# Fitting a nanobody to a polar site on a DinB family protein

A polar surface poses a chemical problem: its charged and hydrogen-bonding groups are already well served by water, and a binder must replace the partners it displaces. This site on a DinB family protein from a candidate division NC10 bacterium mixes helix-borne histidines with acidic, basic and aromatic side chains.

Target sequence: MTDPARIQRDMKGTASYLGQVRRQGALRVQAATPALLKRAIAGLGRAALTRRPALGKWSLQEIVCHLADVEVVTGWRYRMILAQSGSPLTAFDQDRWASETNYRRQDPKVALETFAALRRRHLALIRQTPRTAWSRFGIHQERGRVTFRDLVEWEAAHDLNHLAQVTRLRRLLASSRRTRKR

Starting nanobody sequence: QVQLVESGGGSVQAGGSLRLSCAASGSTSSIFALGWFRQAPGKEREGVAALFKKTGYTYYADSVKGRFTVSLDNAKNTVYLQMNSLKPEDTALYYCAADLIGFSGRLSVHEYQYWGQGTQVTVSA

In silico complex, binder last:
């Protein structure tokens, strides 16, 4: 079973997220992410969850909402690729999704529950997918040909990218508590 | 693992042109997208243009479309930003960035992992 704390420690010395994914295993990374996110938001009030670290950067709440919405998109892409190799994969504007669906007002607990439930189902799907199907693909306007293998690895690397963002935010929140001490 | 060095910034009058360069070194074969971003004082860093290496697809912010052109010299691992018809509101620190994950963020700062130090562009009225 993948140790979430080991995933976090291994991130610190590594040059690329895809390299980390290939060393650790995409499924291990994906399986660890929900628990790491749950720990990151545990016990935090609304002010901490909605605090943006700088102008134009996401709060913890916004990152969790983003990951939940990405999991919806990626789950659909898994199914399109497996069911209909060669299918078009629609691009989306993640910044507009965050603003137009108002991530700042959403419930981060519900978003985390959505992410974790979908991720559990997708891990089962990936584990049951025969290796001969991993070369099936979709066509993305920007990325070109995207295989099922690519998508599985990219999702894990995407997790690591946002987990690093979460780690930086948690350090900022801890530092703010120290400066507020009398 | 990837280093990015911008050059070509400077001062010009409105209506003028500049060409920015960004030399990439290191694990450049792993780059999926190269982007240009800018930040004016007191404002958010915003995406300007992106180029996706595999497909050659380019994407532009509405504010620069038709005036700016992004291009890539694969042999030199150098991405360029040709900026024409410059306006005072184009004044900013311009950054080059690389996405090595391949999750398409277009112009989202959240999806680029490697960044240059920036080059200043100043456009006077």
């Amino acid at each position: 079973m993948t140790d979430p704390a080991r995933i976090q420690r291994d991130m610190k010395g590594t040059a690329s997220y895809l390299g980390q994914v290939r060393r650790q295993g995409a499924l291990r990374v994906q399986a660890a992410t929900p628990a790491l996110l749950k720990r990151a938001i545990a016990g935090l009030g609304r002010a901490a969850l909605t605090r943006r670290p700088a102008l134009g950067k996401w709060s913890l709440q916004e990152i969790v909402c983003h990951l939940a919405d990405v999991e919806v998109v990626t789950g659909w892409r898994y199914r399109m690729i497996l069911a209909q190799s060669g299918s078009p994969l629609t691009a989306f504007d993640q910044d507009r999704w965050a603003s137009e669906t108002n991530y700042r007002r959403q419930d981060p607990k519900v978003a985390l529950e959505t992410f974790a439930a979908l991720r559990r189902r997708h891990l089962a799907l990936i584990r049951q997918t025969p290796r001969t199907a991993w070369s099936r693909f979709g066509i993305h306007q920007e990325r070109g040909r995207v295989t099922f293998r690519d998508l599985v690895e990219w999702e894990a690397a995407h997790d690591l990218n946002h987990l690093a963002q979460v780690t930086r935010l948690r350090r900022l929140l801890a530092s703010s508590r120290r400066t507020r001490k009398r | 693992q990837v280093q990015l060095v911008e050059s070509g910034g400077g001062s010009v009058q409105a209506g003028g042109s500049l060409r920015l360069s960004c030399a990439a070194s290191g694990s450049t074969s792993s780059i999926f997208a190269l982007g240009w971003f800018r930040q004016a004082p007191g404002k958010e860093r915003e995406g300007v243009a992106a180029l996706f290496k595999k497909t050659g697809y380019t994407y532009y912010a509405d504010s620069v479309k038709g005036r700016f052109t992004v291009s890539l010299d694969n042999a030199k691992n150098t991405v360029y930003l040709q900026m024409n018809s410059l306006k005072p509101e184009d004044t900013a620190l311009y950054y080059c960035a690389a996405d090595l994950i391949g999750f398409s963020g277009r112009l989202s700062v959240h999806e680029y992992q490697y960044w240059g130090q920036g080059t200043q562009v100043t456009v006077s009225a």

Nothing here was made or measured; all structures and binding effects are predictions. Residues are numbered sequentially along each chain, not by an antibody scheme. Each trial makes replacements in the template, the best nanobody so far, and is compared with it.

At the start, the binder's CDR2 lies against target residues Q141 to R145. Its CDR3 reaches from that stretch to the target's helical H66, H158 and H162 and the loop bearing K57 and W58.

## 1. K54W and Q113W

Together, K54W and Q113W seem to diminish predicted affinity. In CDR2, K54 hydrogen-bonds to the backbone of target R145, whereas tryptophan only grazes target R143. In CDR3, W113 keeps the glutamine's packing against target Y17 and adds packing and a hydrogen bond with N161. The lost backbone bond may outweigh these gains, but neither replacement is tested alone.

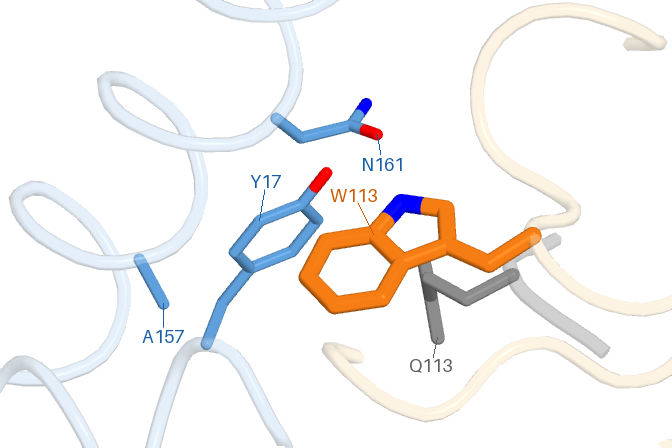
Q113W beside target Y17, A157 and N161, with the old side chain gray, the new one orange and target residues blue. These views use one predicted model apiece and draw its polar contacts as dashes; only those that persist from model to model count as bonds in the text.

## 2. Y57M and S104Y

Once Y57M and S104Y are in the sequence, affinity is expected to be lower. Methionine in CDR2 still rests against target Q141 and E142 but lacks the tyrosine's hydrogen bond to Q141. In CDR3, S104 bonds to target E142 and touches R143, while the much larger tyrosine lies against V70, F92, Q94 and H158 instead. The new packing apparently does not repay what is given up.

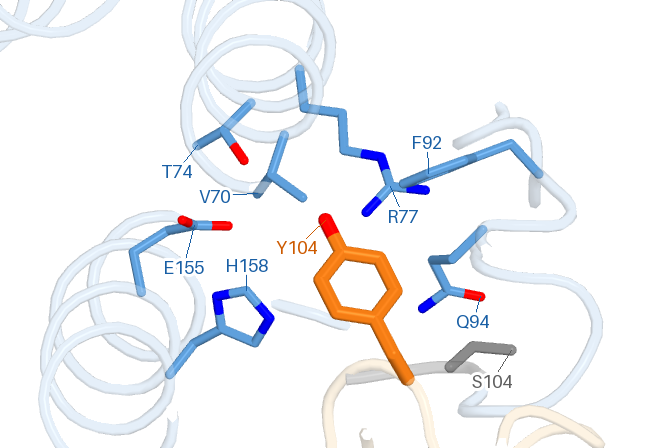
S104Y with target V70, F92, Q94 and H158.

## 3. F103Y

Comparing F103Y with the template, predicted binding favors the variant. F103 in CDR3 sits against target V70, F92 and H158. Tyrosine keeps the V70 and H158 contacts and adds a hydrogen bond to target T74, while its backbone bonds to R143. A ring tipped with a hydroxyl plausibly suits a pocket that is partly nonpolar and partly polar. F103Y enters the template.

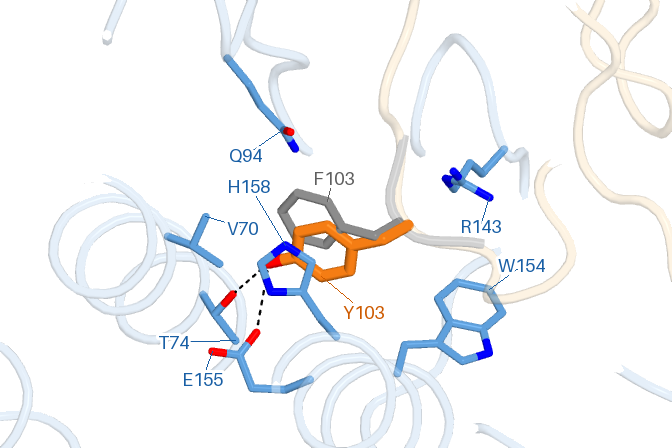
F103Y among target V70, T74, R143 and H158.

## 4. S27T and H110T

S27T with H110T seems to diminish predicted affinity sharply. Position 27 in CDR1 has no lasting target contact with either residue. H110 in CDR3 lies against target K57 and W58, hydrogen-bonds to W58, and bonds through its backbone to N161 and Q165. Threonine trades all this for a bond to target Q94, and binder S104 also loses its bond to target E142. Position 110 is the likelier culprit, though the pair is not separated.

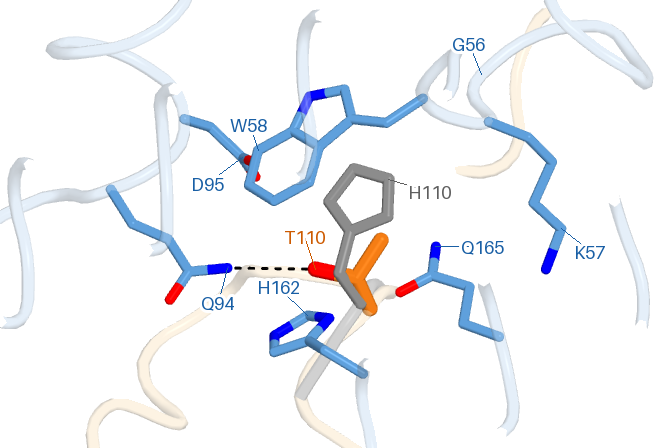
H110T with target K57, W58, Q94 and Q165.

## 5. D99E and S104T

Once D99E and S104T are in CDR3, affinity is expected to be higher. Both aspartate and the longer glutamate form a salt bridge with target R143. T104 stays against R143 but loses the hydrogen bonds that S104 makes to target E142 and, through its backbone, to Q94. Elsewhere, binder Q113 gains a bond to target N161. These contacts do not clearly explain the improvement. Both replacements are carried forward.

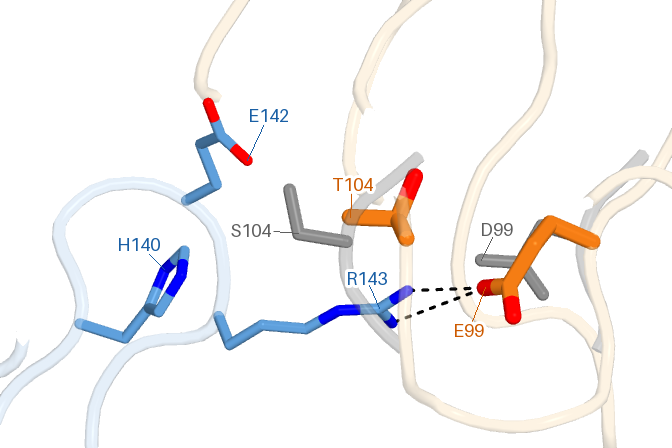
S104T and D99E near target H140, E142 and R143.

## 6. R106Y

Between R106Y and the template, the template has a large advantage in predicted binding. R106 in CDR3 lies along target E142 and forms a salt bridge with it. Neutral tyrosine settles against target A91, F92 and D93 instead, and binder F32 loses touch with target L18. The charge pair appears to be worth more than the aromatic packing.

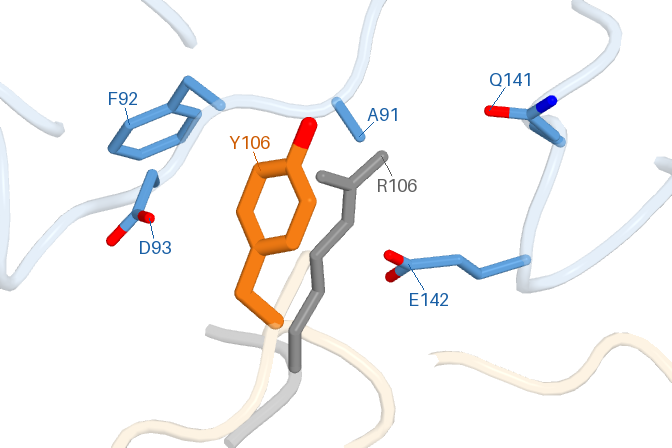
R106Y with target A91, F92, D93 and E142.

## 7. T104S

T104S seems to leave predicted affinity about the same. Serine regains the hydrogen bond to target E142, and both residues touch R143, so a restored bond need not bring a benefit. This variant also isolates D99E, pointing to it as the source of the gain in trial 5. The template keeps T104.

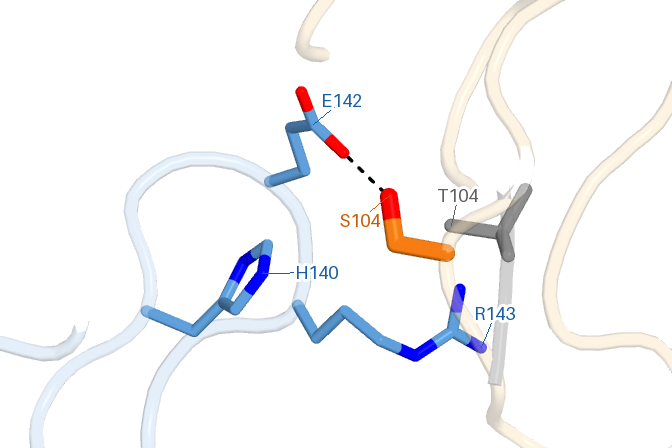
T104S beside target H140, E142 and R143.

## 8. T55L and Y103F

With T55L and Y103F in the sequence, affinity is expected to be much lower. T55 in CDR2 hydrogen-bonds to the backbone of target E142 and fits against E142 and R143. Leucine has no hydroxyl and merely skims that stretch. F103 keeps its contacts with target V70 and H158 but loses F92 and the bond to T74. Binder S108 and E111 also lose their bonds to target Q94. Trial 3 suggests that Y103F bears part of the cost.

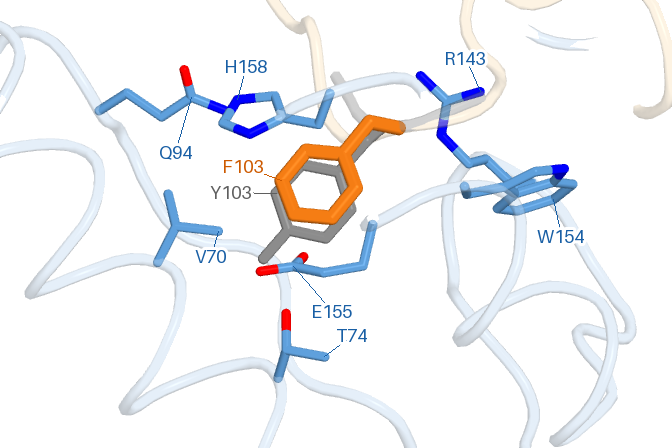
Y103F among target V70, T74, Q94 and H158.

## 9. E99Q

Set against the template, E99Q is at a disadvantage in predicted binding. Glutamine is about the size of glutamate but uncharged, and the salt bridge with target R143 gives way to no persistent contact. This close comparison suggests that the negative charge matters.

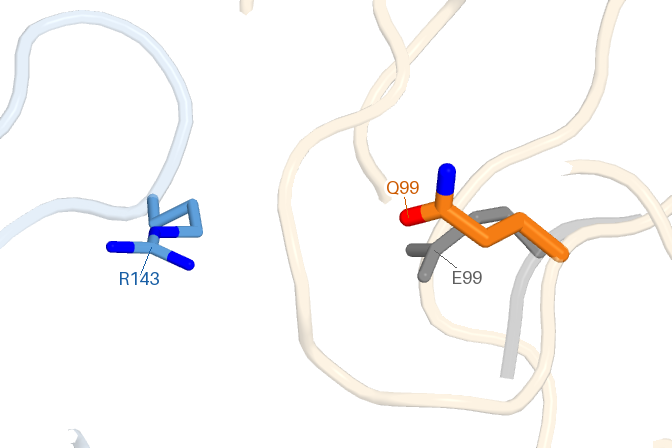
E99Q near target R143.

## 10. T104S and H110E

T104S with H110E seems to enhance predicted affinity. Glutamate keeps the histidine's packing against target K57 and W58 and its backbone bond to N161. It adds a salt bridge with K57 and hydrogen bonds to Q165 and the backbone of W58. S104 again bonds to target E142, binder Y103 gains a bond to target Q94, and binder I101 leaves target Y17.

Since T104S alone made little difference, H110E probably supplies the gain by placing an acid beside a lysine. Both replacements enter the template.

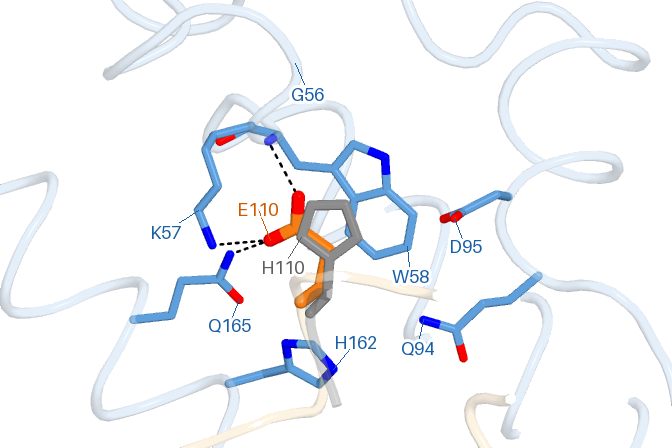
H110E with target K57, W58 and Q165.

## 11. Y57E and S108N

Once Y57E and S108N are present, affinity is expected to be far lower. Binder Y57 bonds to target Q141 and covers Q141 and E142. Glutamate hardly reaches either and may be repelled by E142. In CDR3, S108 bonds to target Q94 and D95, but asparagine keeps only D95. The nanobody shifts: its Y59 finds target E142, while its K54 loses the backbone of target R145. The cost cannot be divided between the replacements.

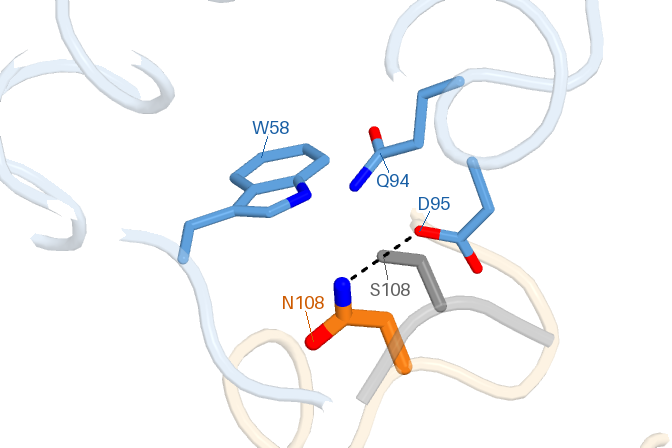
S108N beside target W58, Q94 and D95.

## 12. R106W

In predicted binding, R106W falls far behind the template. Tryptophan touches target A91, D93 and E142 and even hydrogen-bonds to E142, but it cannot form arginine's salt bridge. Binder S104 loses its contacts with target E142 and R143, and binder Y103 its bond to target Q94. A neutral donor seems a poor substitute for the charge.

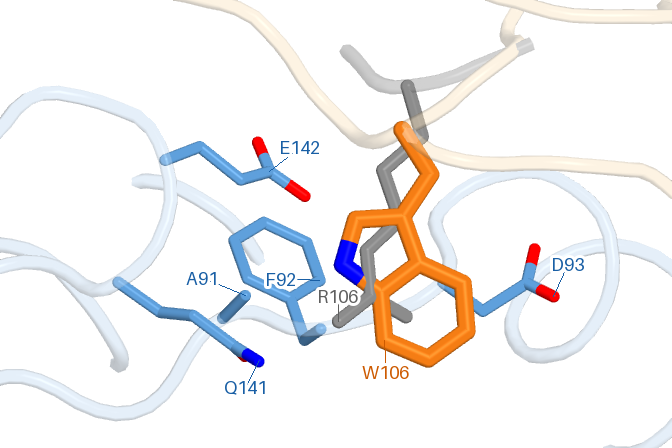
R106W with target A91, D93 and E142.

## 13. Y103K

Y103K seems to diminish predicted affinity. Lysine forms a salt bridge with target E155, bonds to T74 and lies against W154 and H158, but gives up the tyrosine's V70 contact and Q94 bond. Binder Y57 also loses its bond to target Q141. A ring may fill this pocket better than a flexible chain, whose charge is costly to take out of water.

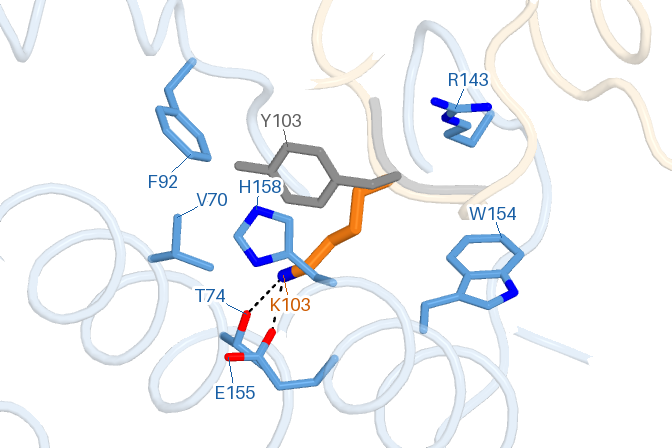
Y103K among target V70, T74, W154, E155 and H158.

## 14. R106P

With R106P in the sequence, affinity is expected to drop steeply. Proline loses the salt bridge with target E142 and finds no stable contact in its place. The nanobody shifts, with its K54 losing target R145 and its Y103 losing target Q94 and H158. Besides removing the charge, proline may force an unsuitable bend on CDR3.

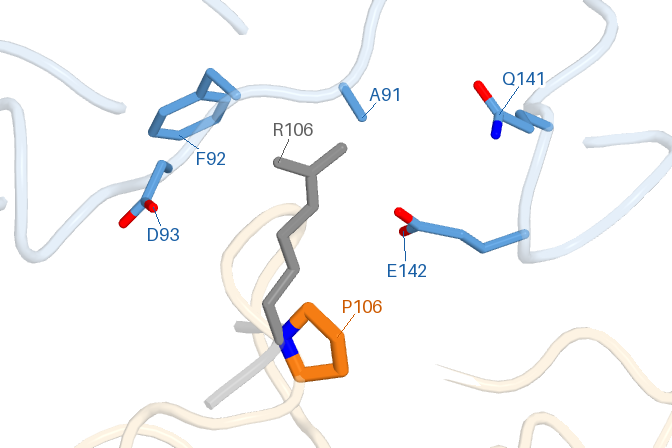
R106P near target F92, D93 and E142.

## 15. T55Y and E111N

T55Y with E111N trails the template widely in predicted binding. In the template, T55 bonds to the backbone of target E142, and E111 in CDR3 bonds to target H66, Q94, H158 and H162. The variant cannot be placed reliably on the target, so its contacts are unknown. Tyrosine may be too bulky and asparagine too short and uncharged, but both explanations are conjecture.

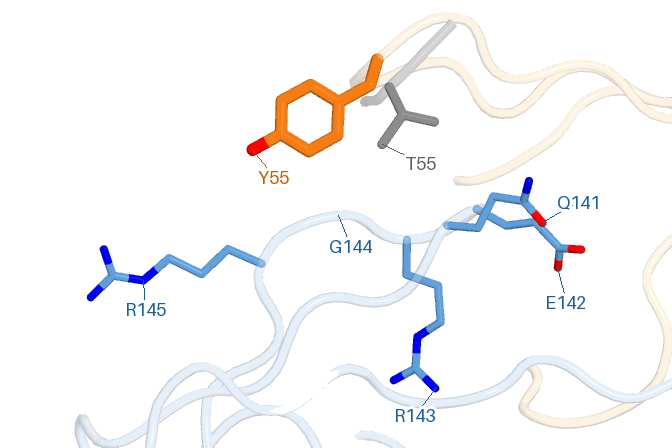
T55Y, with the variant laid onto the template's pose, near target Q141, E142 and R143.

## 16. I101R and E111K

I101R with E111K seems to diminish predicted affinity severely. I101 in CDR3 rests against target A157, H158 and N161, while E111 engages the neighboring histidines. The variant binds in a different modelled position, with R101 only brushing target A15 and K111 only brushing target D95. Putting positive charges in place of a hydrophobic residue and an acid is probably incompatible with the original fit.

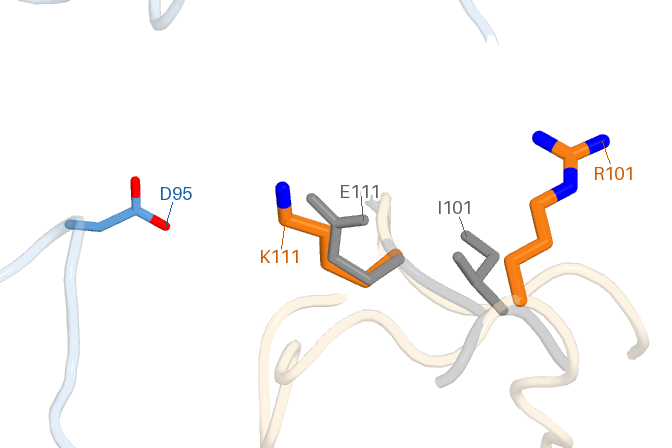
I101R and E111K, with the old binder laid onto the new pose, near target D95.

## 17. R106K and E110Y

Once R106K and E110Y are in the sequence, affinity is expected to be lower. Lysine keeps the positive charge yet loses arginine's salt bridge with target E142, making only fleeting contacts. Y110 still lies against target K57 and W58 and bonds to the backbones of G56 and W58, but lacks the K57 salt bridge and Q165 bond. Either loss could matter, and the first hints that arginine's reach and shape count alongside its charge.

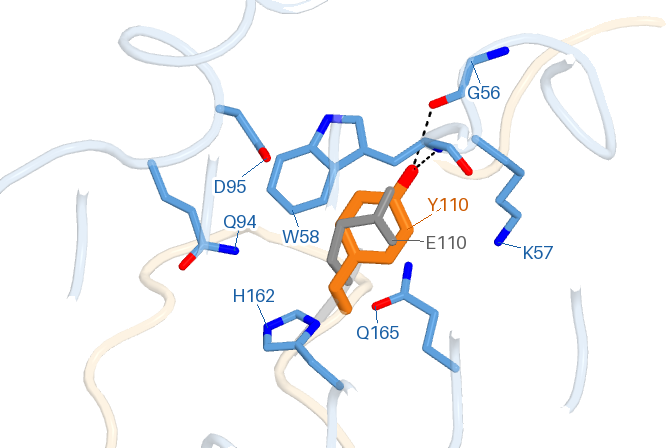
E110Y with target G56, K57, W58 and Q165.

## 18. E111G

Comparing E111G with the template, predicted binding favors the template. Glycine has no side chain to bond with target H66, Q94, H158 and H162. Its neighbors adjust: binder Y103 trades target Q94 for T74 and E155, binder I101 regains target Y17, and binder E110 loses its backbone bond to target N161. The new contacts apparently do not make up for the missing carboxylate.

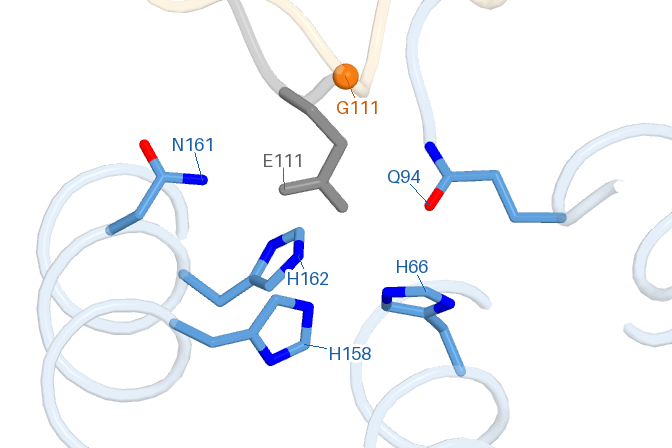
E111G with target H66, Q94, H158 and H162.

## The final design and what this target favors

The best design is the template from trial 10, which differs from the start by D99E, F103Y and H110E. Its predicted binding is far better than the starting nanobody's, and its interface is modelled with confidence.

Final nanobody sequence: QVQLVESGGGSVQAGGSLRLSCAASGSTSSIFALGWFRQAPGKEREGVAALFKKTGYTYYADSVKGRFTVSLDNAKNTVYLQMNSLKPEDTALYYCAAELIGYSGRLSVEEYQYWGQGTQVTVSA

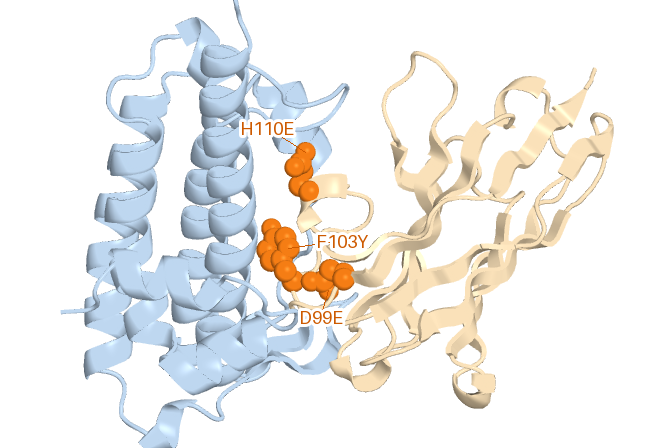
The whole final complex, with the target pale blue, the binder pale orange and side chains that differ from the start as orange spheres.

The predictions favor well-placed charges in CDR3: binder R106 against target E142, binder E110 beside target K57, and binder E111 among the target's histidines and Q94. They also prefer glutamate at binder position 99, although its salt bridge with target R143, seen in earlier templates, is not among the final model's contacts.

At binder position 103, they favor tyrosine, with its ring against target V70 and H158 and its hydroxyl able to reach T74 or Q94. Serine and threonine serve about equally at binder position 104. The binder's hydrophobic I101 and small, polar S108 look worth keeping, as do the CDR2 hydrogen bonders K54, T55 and Y57, though all of these were changed only in pairs.

The predictions disfavor aromatics or proline at binder position 106, lysine at 103, and removal of the acids at 99 and 111. Trading a polar contact for extra bulk generally fares poorly, and even a new salt bridge may not pay if it displaces a well-fitted ring.